Target, ABC-three component system middle component 1 from Gammaproteobacteria (possibly a single domain of it): MLSDFINDAILEHSFVLVEQQYEDYNNLLFYKKELGEFQRYVITISLDEMIDALDVDVIHDKVLNYTPDNLLASPAFSKNTDLIVLLKLDNLANYKKLEEIIFSIEENPYHFKKYVLYYTEDELSFIAGKKFIDIKEILNDHAEFINYKSYPLKPCIYNMVARIFIKIPFLIMPALKKRFDTS

Starting design, a 65-residue minibinder: MSESEEEEKKEEKKYLLSVLFKYLVDLTSKIRQALESGEGNGEKIAEYIRMAEHVLERIIRVLSS

The site is a mostly helical stretch of the target from Asp57 to Pro75, plus Tyr22 on a separate loop. On binder helix 1, Tyr15 and Leu16 cover the target's Asp69, Leu72, Ala73 and Pro75, Tyr23 lies over Leu64 and Asn65, and Lys30 forms a salt bridge with Asp61. From helix 2, Met51, His54 and Arg58 converge around the target's Asn65.

Every structure and every effect on binding here is a computer prediction, with nothing measured. Mutations are always in the binder, and each variant is compared with the template, the best design up to that point.

Arg58→Tyr/Arg61→His is predicted to destabilize the complex severely. In the template, Arg58 hydrogen-bonds to the target's Tyr22 and to the backbone of Leu64, Asn65 and Thr67, and pairs with Asp69, while Arg61 only grazes Gln21 and Tyr22. The variant cannot be placed reliably. Tyrosine lacks arginine's charge and its fan of hydrogen-bond donors, so position 58 is the likelier cause.

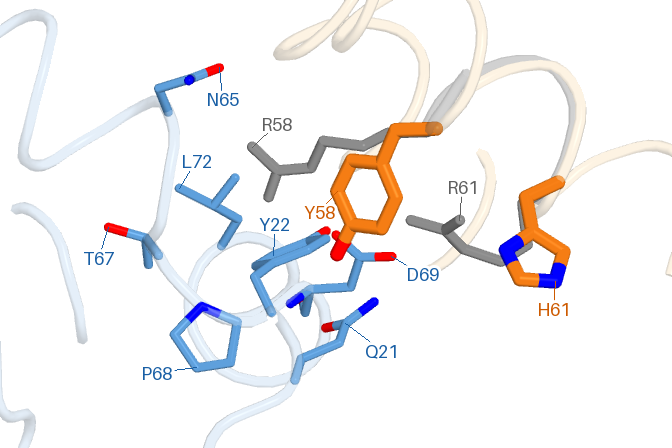
Arg58→Tyr/Arg61→His overlaid on the template's pose near target Tyr22, Asn65 and Asp69, with old side chains gray, new ones orange and target residues blue. Here and below, any dashes link polar atoms that lie close in one sampled model; the text counts only contacts that most of the models share.

Tyr23→Glu/Lys30→Phe/Arg58→Gln/Arg61→Tyr also ranks far worse, with no dependable pose. It removes the positive partners of the target's Asp61 and Asp69, and replaces the ring over Leu64 with a carboxylate. Any of these could hurt on an acidic surface.

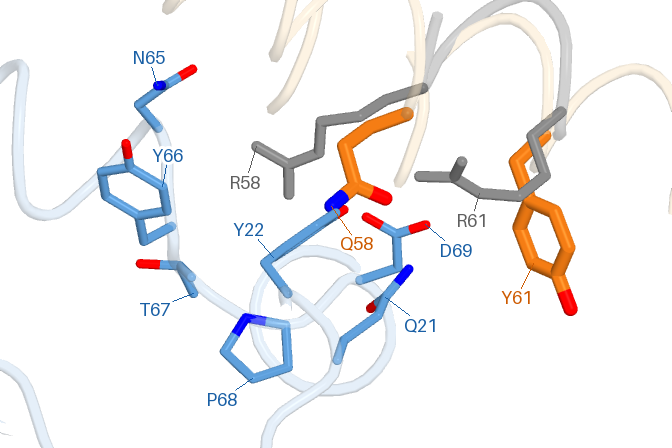
Arg58→Gln and Arg61→Tyr superimposed on the template's pose, beside target Tyr22, Asn65 and Asp69.

Lys14→Arg leaves predicted affinity about where it was. Neither side chain at this helix 1 position keeps steady contact with the target, and the charge is conserved. The template stays.

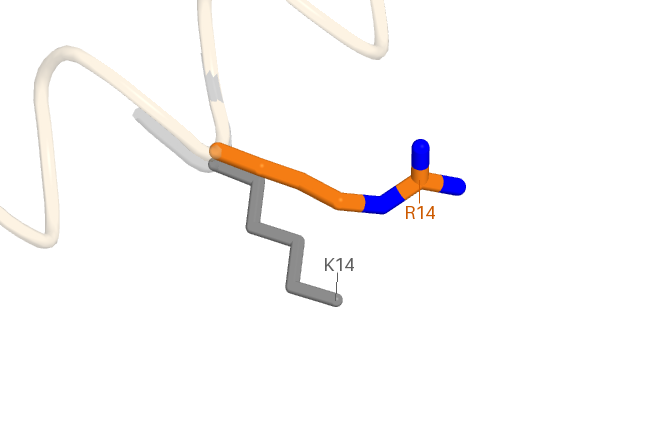
Lys14→Arg, with no target residue near enough to draw.

Leu20→Ile scores below the template. Leu20, on helix 1, only brushes the target's Leu72, yet the variant's placement becomes uncertain. That light contact hardly explains the result. Isoleucine branches at the β-carbon and may disturb the helix or its packing.

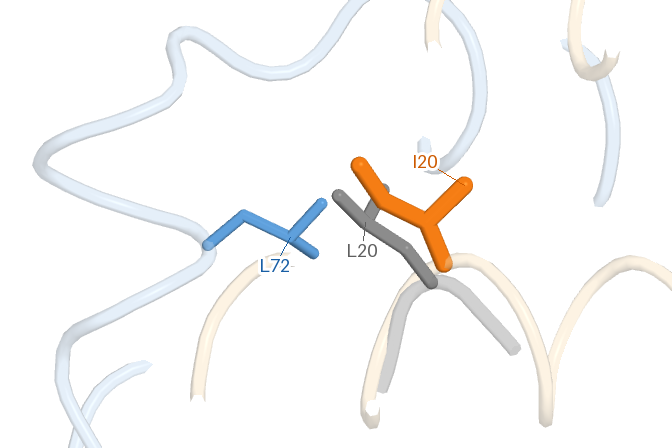
Leu20→Ile next to target Leu72.

Leu16→Val/Val55→Thr comes out behind in the prediction, again without a trustworthy pose. Leu16 rests against the target's Asp69, Leu72 and Ala73, and the shorter valine may not span that patch. Val55 on helix 2 has only a marginal contact with target Asn65, but making it polar could also contribute.

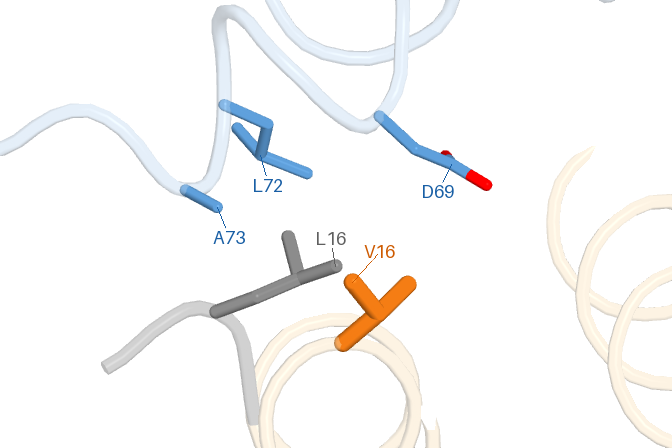
Leu16→Val facing target Asp69, Leu72 and Ala73.

With Leu16→Ile/Arg61→Tyr, predicted affinity falls sharply and no clear binding mode emerges. Isoleucine keeps leucine's size, so the patch around target Leu72 may be sensitive to shape. However, the variant also gives up a positive charge near the target's Gln21 and Tyr22, and the two effects cannot be separated.

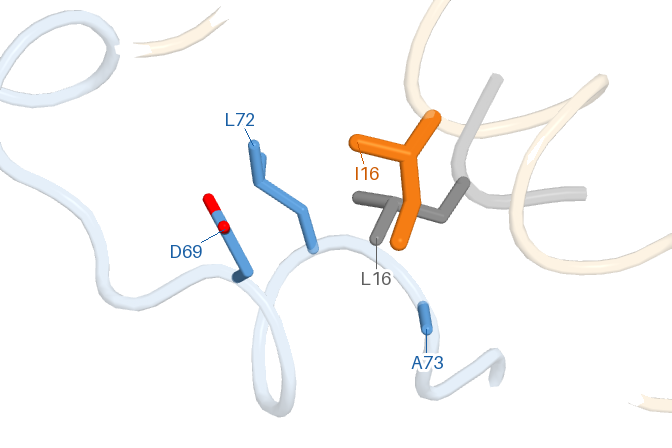
Leu16→Ile against target Asp69, Leu72 and Ala73.

Tyr23→Phe/Leu27→Ile/Arg58→Lys/Arg61→Trp ranks worse, and its pose is unresolved. Lysine keeps the charge that suits the target's Asp69, but its amine is unlikely to reproduce arginine's spread of backbone hydrogen bonds. The other mutations remove the hydroxyl at 23, reshape a light contact with target Asp61 and add bulk near Tyr22, so the cause stays open.

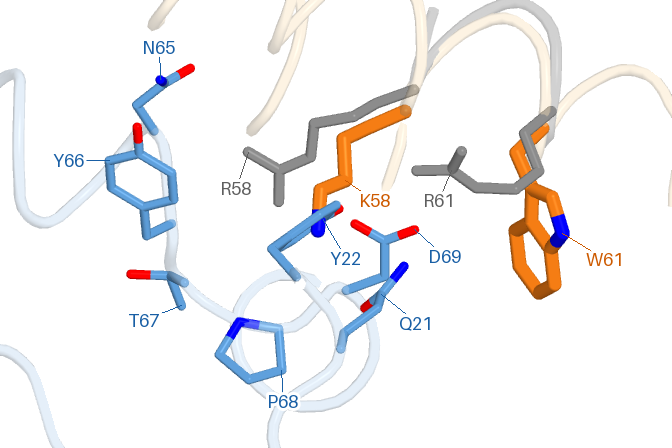
Arg58→Lys and Arg61→Trp laid onto the template's pose, with target Gln21, Tyr22, Asn65 and Asp69.

Tyr15→His/Tyr23→Phe is predicted to stabilize the complex. His15 sits against the target's Ala73 and Pro75, as the tyrosine did. Phe23 gives up the hydrogen bond to the backbone of target Asp61 and instead packs against that residue, along with Leu64 and Asn65. A plain ring may suit this spot because it has no hydroxyl to strip of water, though either mutation could be behind the gain. Both go into the new template.

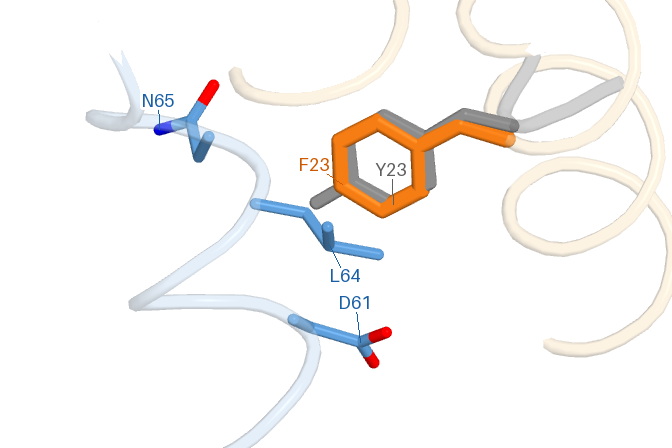
Tyr23→Phe over target Asp61, Leu64 and Asn65.

Phe23→Lys/Arg58→Val scores far below that template and yields no reliable pose. Lysine might seem a match for the target's Asp61, but it offers no flat face to Leu64 and Asn65. Valine at 58 can make neither the side-chain hydrogen bonds nor the salt bridge to target Asp69.

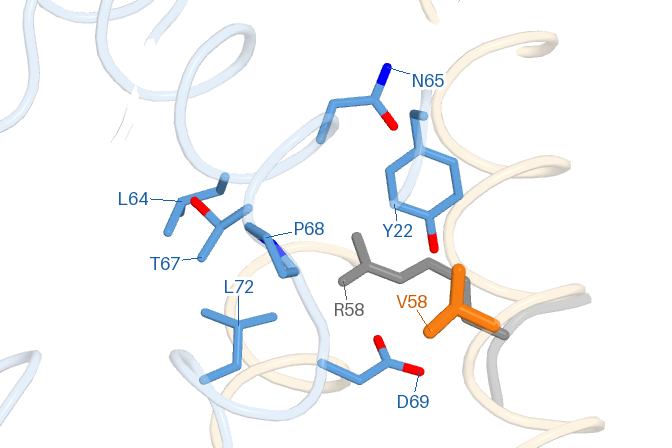
Arg58→Val overlaid on the template's pose, among target Tyr22, Leu64, Asn65, Thr67 and Asp69.

For His54→Asn, predicted affinity rises. In the template, this helix 2 histidine leans on the target's Tyr22 and Asn65 and hydrogen-bonds to the latter. Asparagine drops the packing but bonds to both the side chain and the backbone of Asn65. A compact amide, with a donor and an acceptor, seems to fit those partners better. This is a lone mutation, so the gain belongs to it, and Asn54 is carried forward.

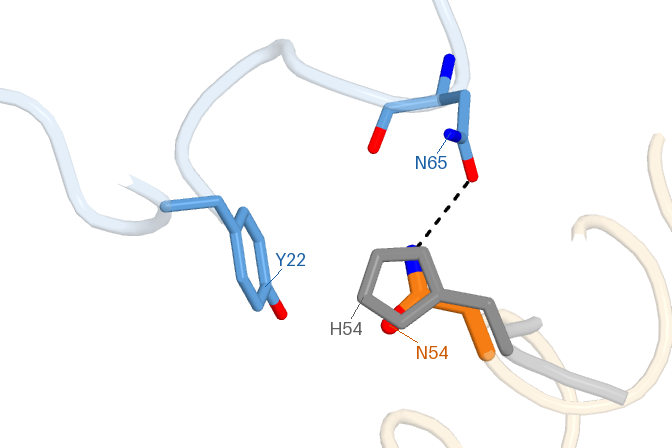
His54→Asn beside target Tyr22 and Asn65.

Glu39→Lys ranks about level with the template and is not kept. The position is in the binder's connecting loop, with no steady target contact before or after. Reversing this one charge appears to matter little, even against an acidic site.

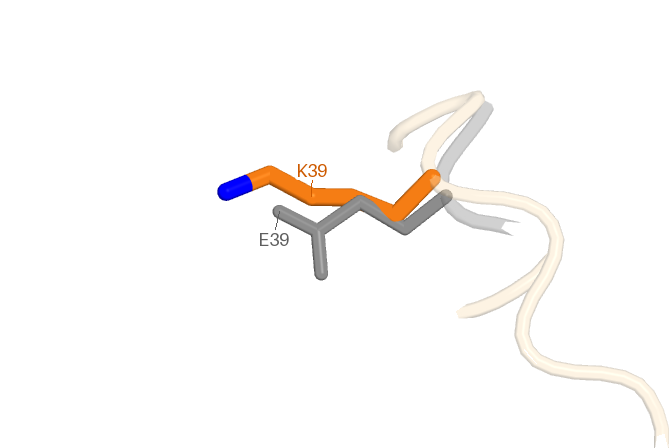
Glu39→Lys, with no target residue within drawing distance.

Leu16→Ala/Arg58→His is predicted to destabilize the complex greatly, leaving the binder's position uncertain. Alanine removes most of the side chain covering the target's Leu72 and Ala73. Histidine is shorter than arginine and mostly neutral, so it is a poor substitute opposite Asp69. Both mutations affect the same end of the site and may compound each other.

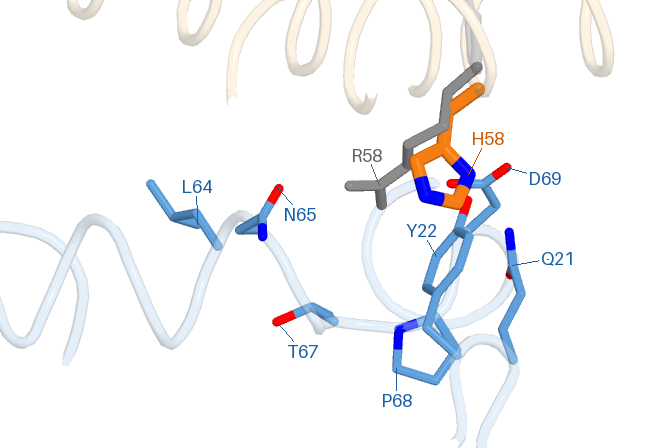
Arg58→His superimposed on the template's pose, near target Tyr22, Asn65, Thr67 and Asp69.

Asn54→Leu comes out behind in the prediction. Leucine is similar in size but cannot hydrogen-bond through its side chain, and the bonds to the target's Asn65 give way to a faint touch. With histidine, asparagine and leucine all compared, the simplest reading is that position 54 favors polar pairing with Asn65.

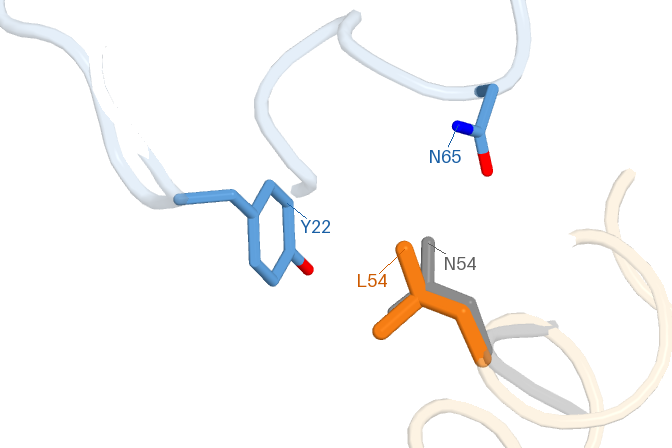
Asn54→Leu alongside target Tyr22 and Asn65.

Phe23→Glu/Lys30→Leu/Glu47→Leu/Tyr48→Asp ranks far worse, and the binder is modelled on a different part of the target. There, Glu23 hydrogen-bonds to target His142 and packs against Phe145, Leu30 meets Lys149, Leu47 contacts Tyr148, Ala162 and Arg163, and Asp48 bonds to Tyr148. At the original site, the variant would bring acids at 23 and 48 toward the target's Asp61 while removing its lysine partner, which plausibly explains the move. The new contacts do not make up for it.

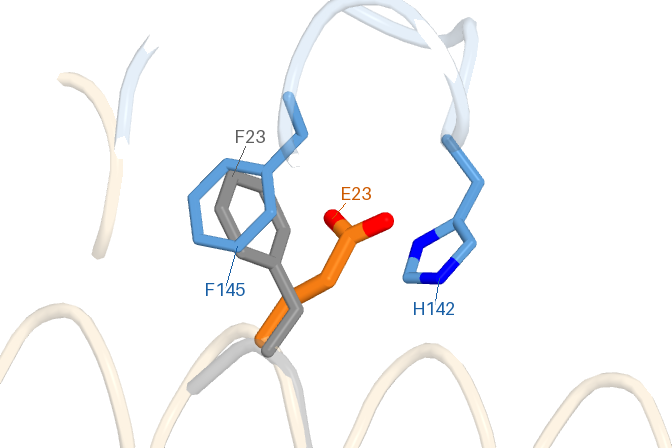
Phe23→Glu with the old binder laid onto the new pose, near target His142 and Phe145.

His15→Thr/Arg58→Tyr sends predicted affinity steeply down, with no convincing pose. Threonine takes away the ring that lies on the target's Ala73 and Pro75. This is also the second large loss involving Tyr58, now with a different companion mutation, which strengthens the suspicion that the arginine's network is what goes missing.

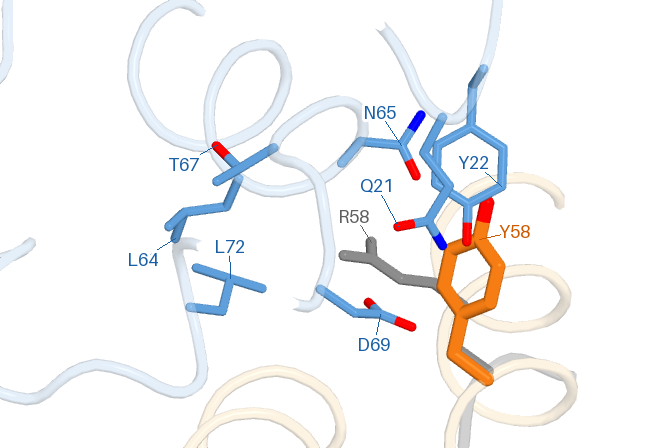
Arg58→Tyr placed on the template's pose, with target Tyr22, Leu64, Asn65, Thr67 and Asp69.

Glu12→Asp/Phe23→Ala/Met51→Gly/Val62→Ala scores well below the template and cannot be positioned with confidence. Every side chain shrinks. Phe23 and Met51 together cover the target's Asp61, Lys62, Leu64 and Asn65, so trimming them probably hollows out the interface, and glycine may loosen helix 2 as well. Glu12 and Val62 only skim target Ala73 and Asp69, respectively.

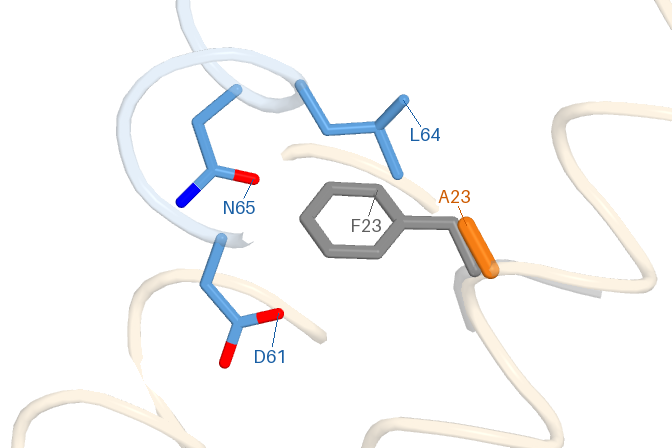
Phe23→Ala above target Asp61, Leu64 and Asn65.

Leu27→Ile/Tyr48→Phe comes out far behind in the prediction. Ile27 grazes the target's Asp61 just as leucine did, while Phe48 trades a slight contact with Asp61 for packing on Asp57 and Val58. The binder's Lys30 also packs against Asp61, and its Asp26 is no longer close to that like charge. These changes look harmless or helpful, so the contacts do not explain the drop.

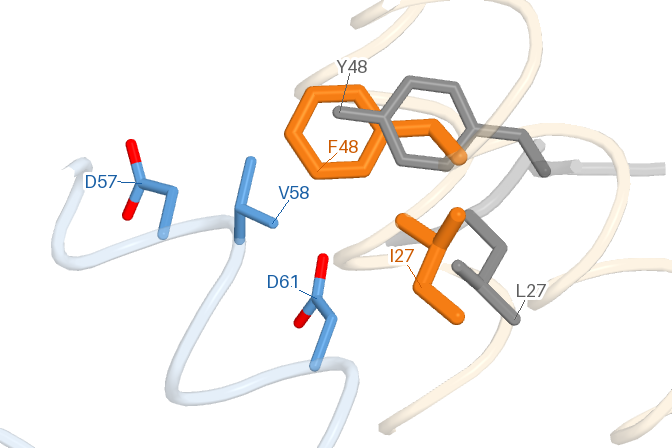
Tyr48→Phe and Leu27→Ile near target Asp57, Val58 and Asp61.

Glu8→Lys/Phe21→Ser/Glu39→Lys/Leu56→Val ranks better and becomes the template. None of these positions, spread over both helices and the loop, touches the target steadily before or after, so any effect is presumably indirect. The added positive charge might complement the acidic site, although Glu39→Lys alone made no real difference. The mutations at 21 and 56 might adjust how the helices sit. No single one can be credited.

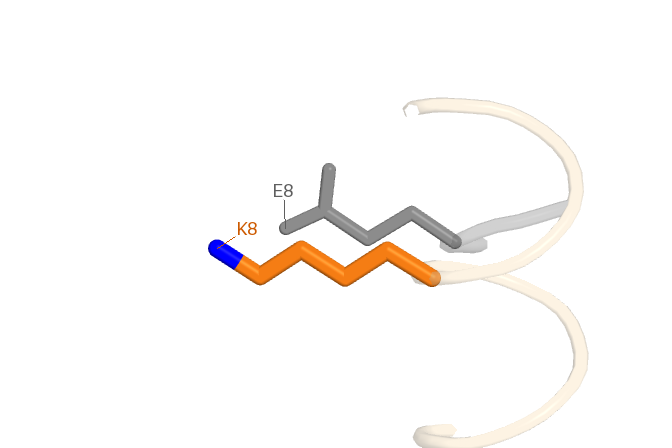
Glu8→Lys, with no target residue close enough to appear.

That variant is the best overall. It carries Glu8→Lys/Tyr15→His/Phe21→Ser/Tyr23→Phe/Glu39→Lys/His54→Asn/Leu56→Val, is predicted to bind far better than the start, and has a confidently modelled interface.

Final design: MSESEEEKKKEEKKHLLSVLSKFLVDLTSKIRQALESGKGNGEKIAEYIRMAENVVERIIRVLSS

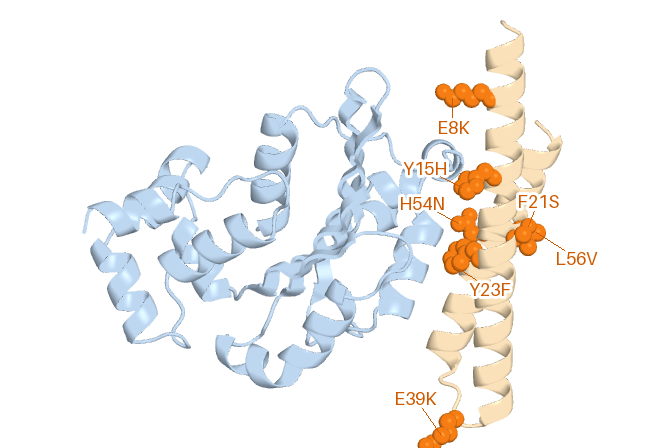
The whole final complex, with the target pale blue, the binder pale orange and side chains that differ from the start as orange spheres.

Against this target, the predictions favor a polar core centered on its Asn65. Keep arginine at binder position 58, where it bonds to the backbone of target Leu64, Asn65 and Thr67 and pairs with Asp69. It is never mutated alone, but every variant lacking it ranks worse, even with lysine. At 54 the preference is a small amide: asparagine outranks histidine and leucine, and in the final model it bonds to the target's Tyr22 as well as Asn65.

Around that core, the favored designs have an aromatic ring at 23 and methionine at 51 over the target's Asp61 to Asn65, with Lys30 supplying a countercharge to Asp61. At the other end, they have a ring at 15 on target Ala73 and Pro75 and leucine at 16 on Leu72 and Ala73, supported in the final model by Glu12 and Val19. These preferences rest on combined mutations and are less certain than the one at 54.

The predictions argue against acids facing the target's Asp61, charged or tiny residues at 23, a hydrophobe at 54, and shorter or β-branched replacements for the leucines at 16 and 20. Treat lightly touching positions such as 20, 27 and 48 with care, since even conservative mutations there accompany a fall in predicted affinity.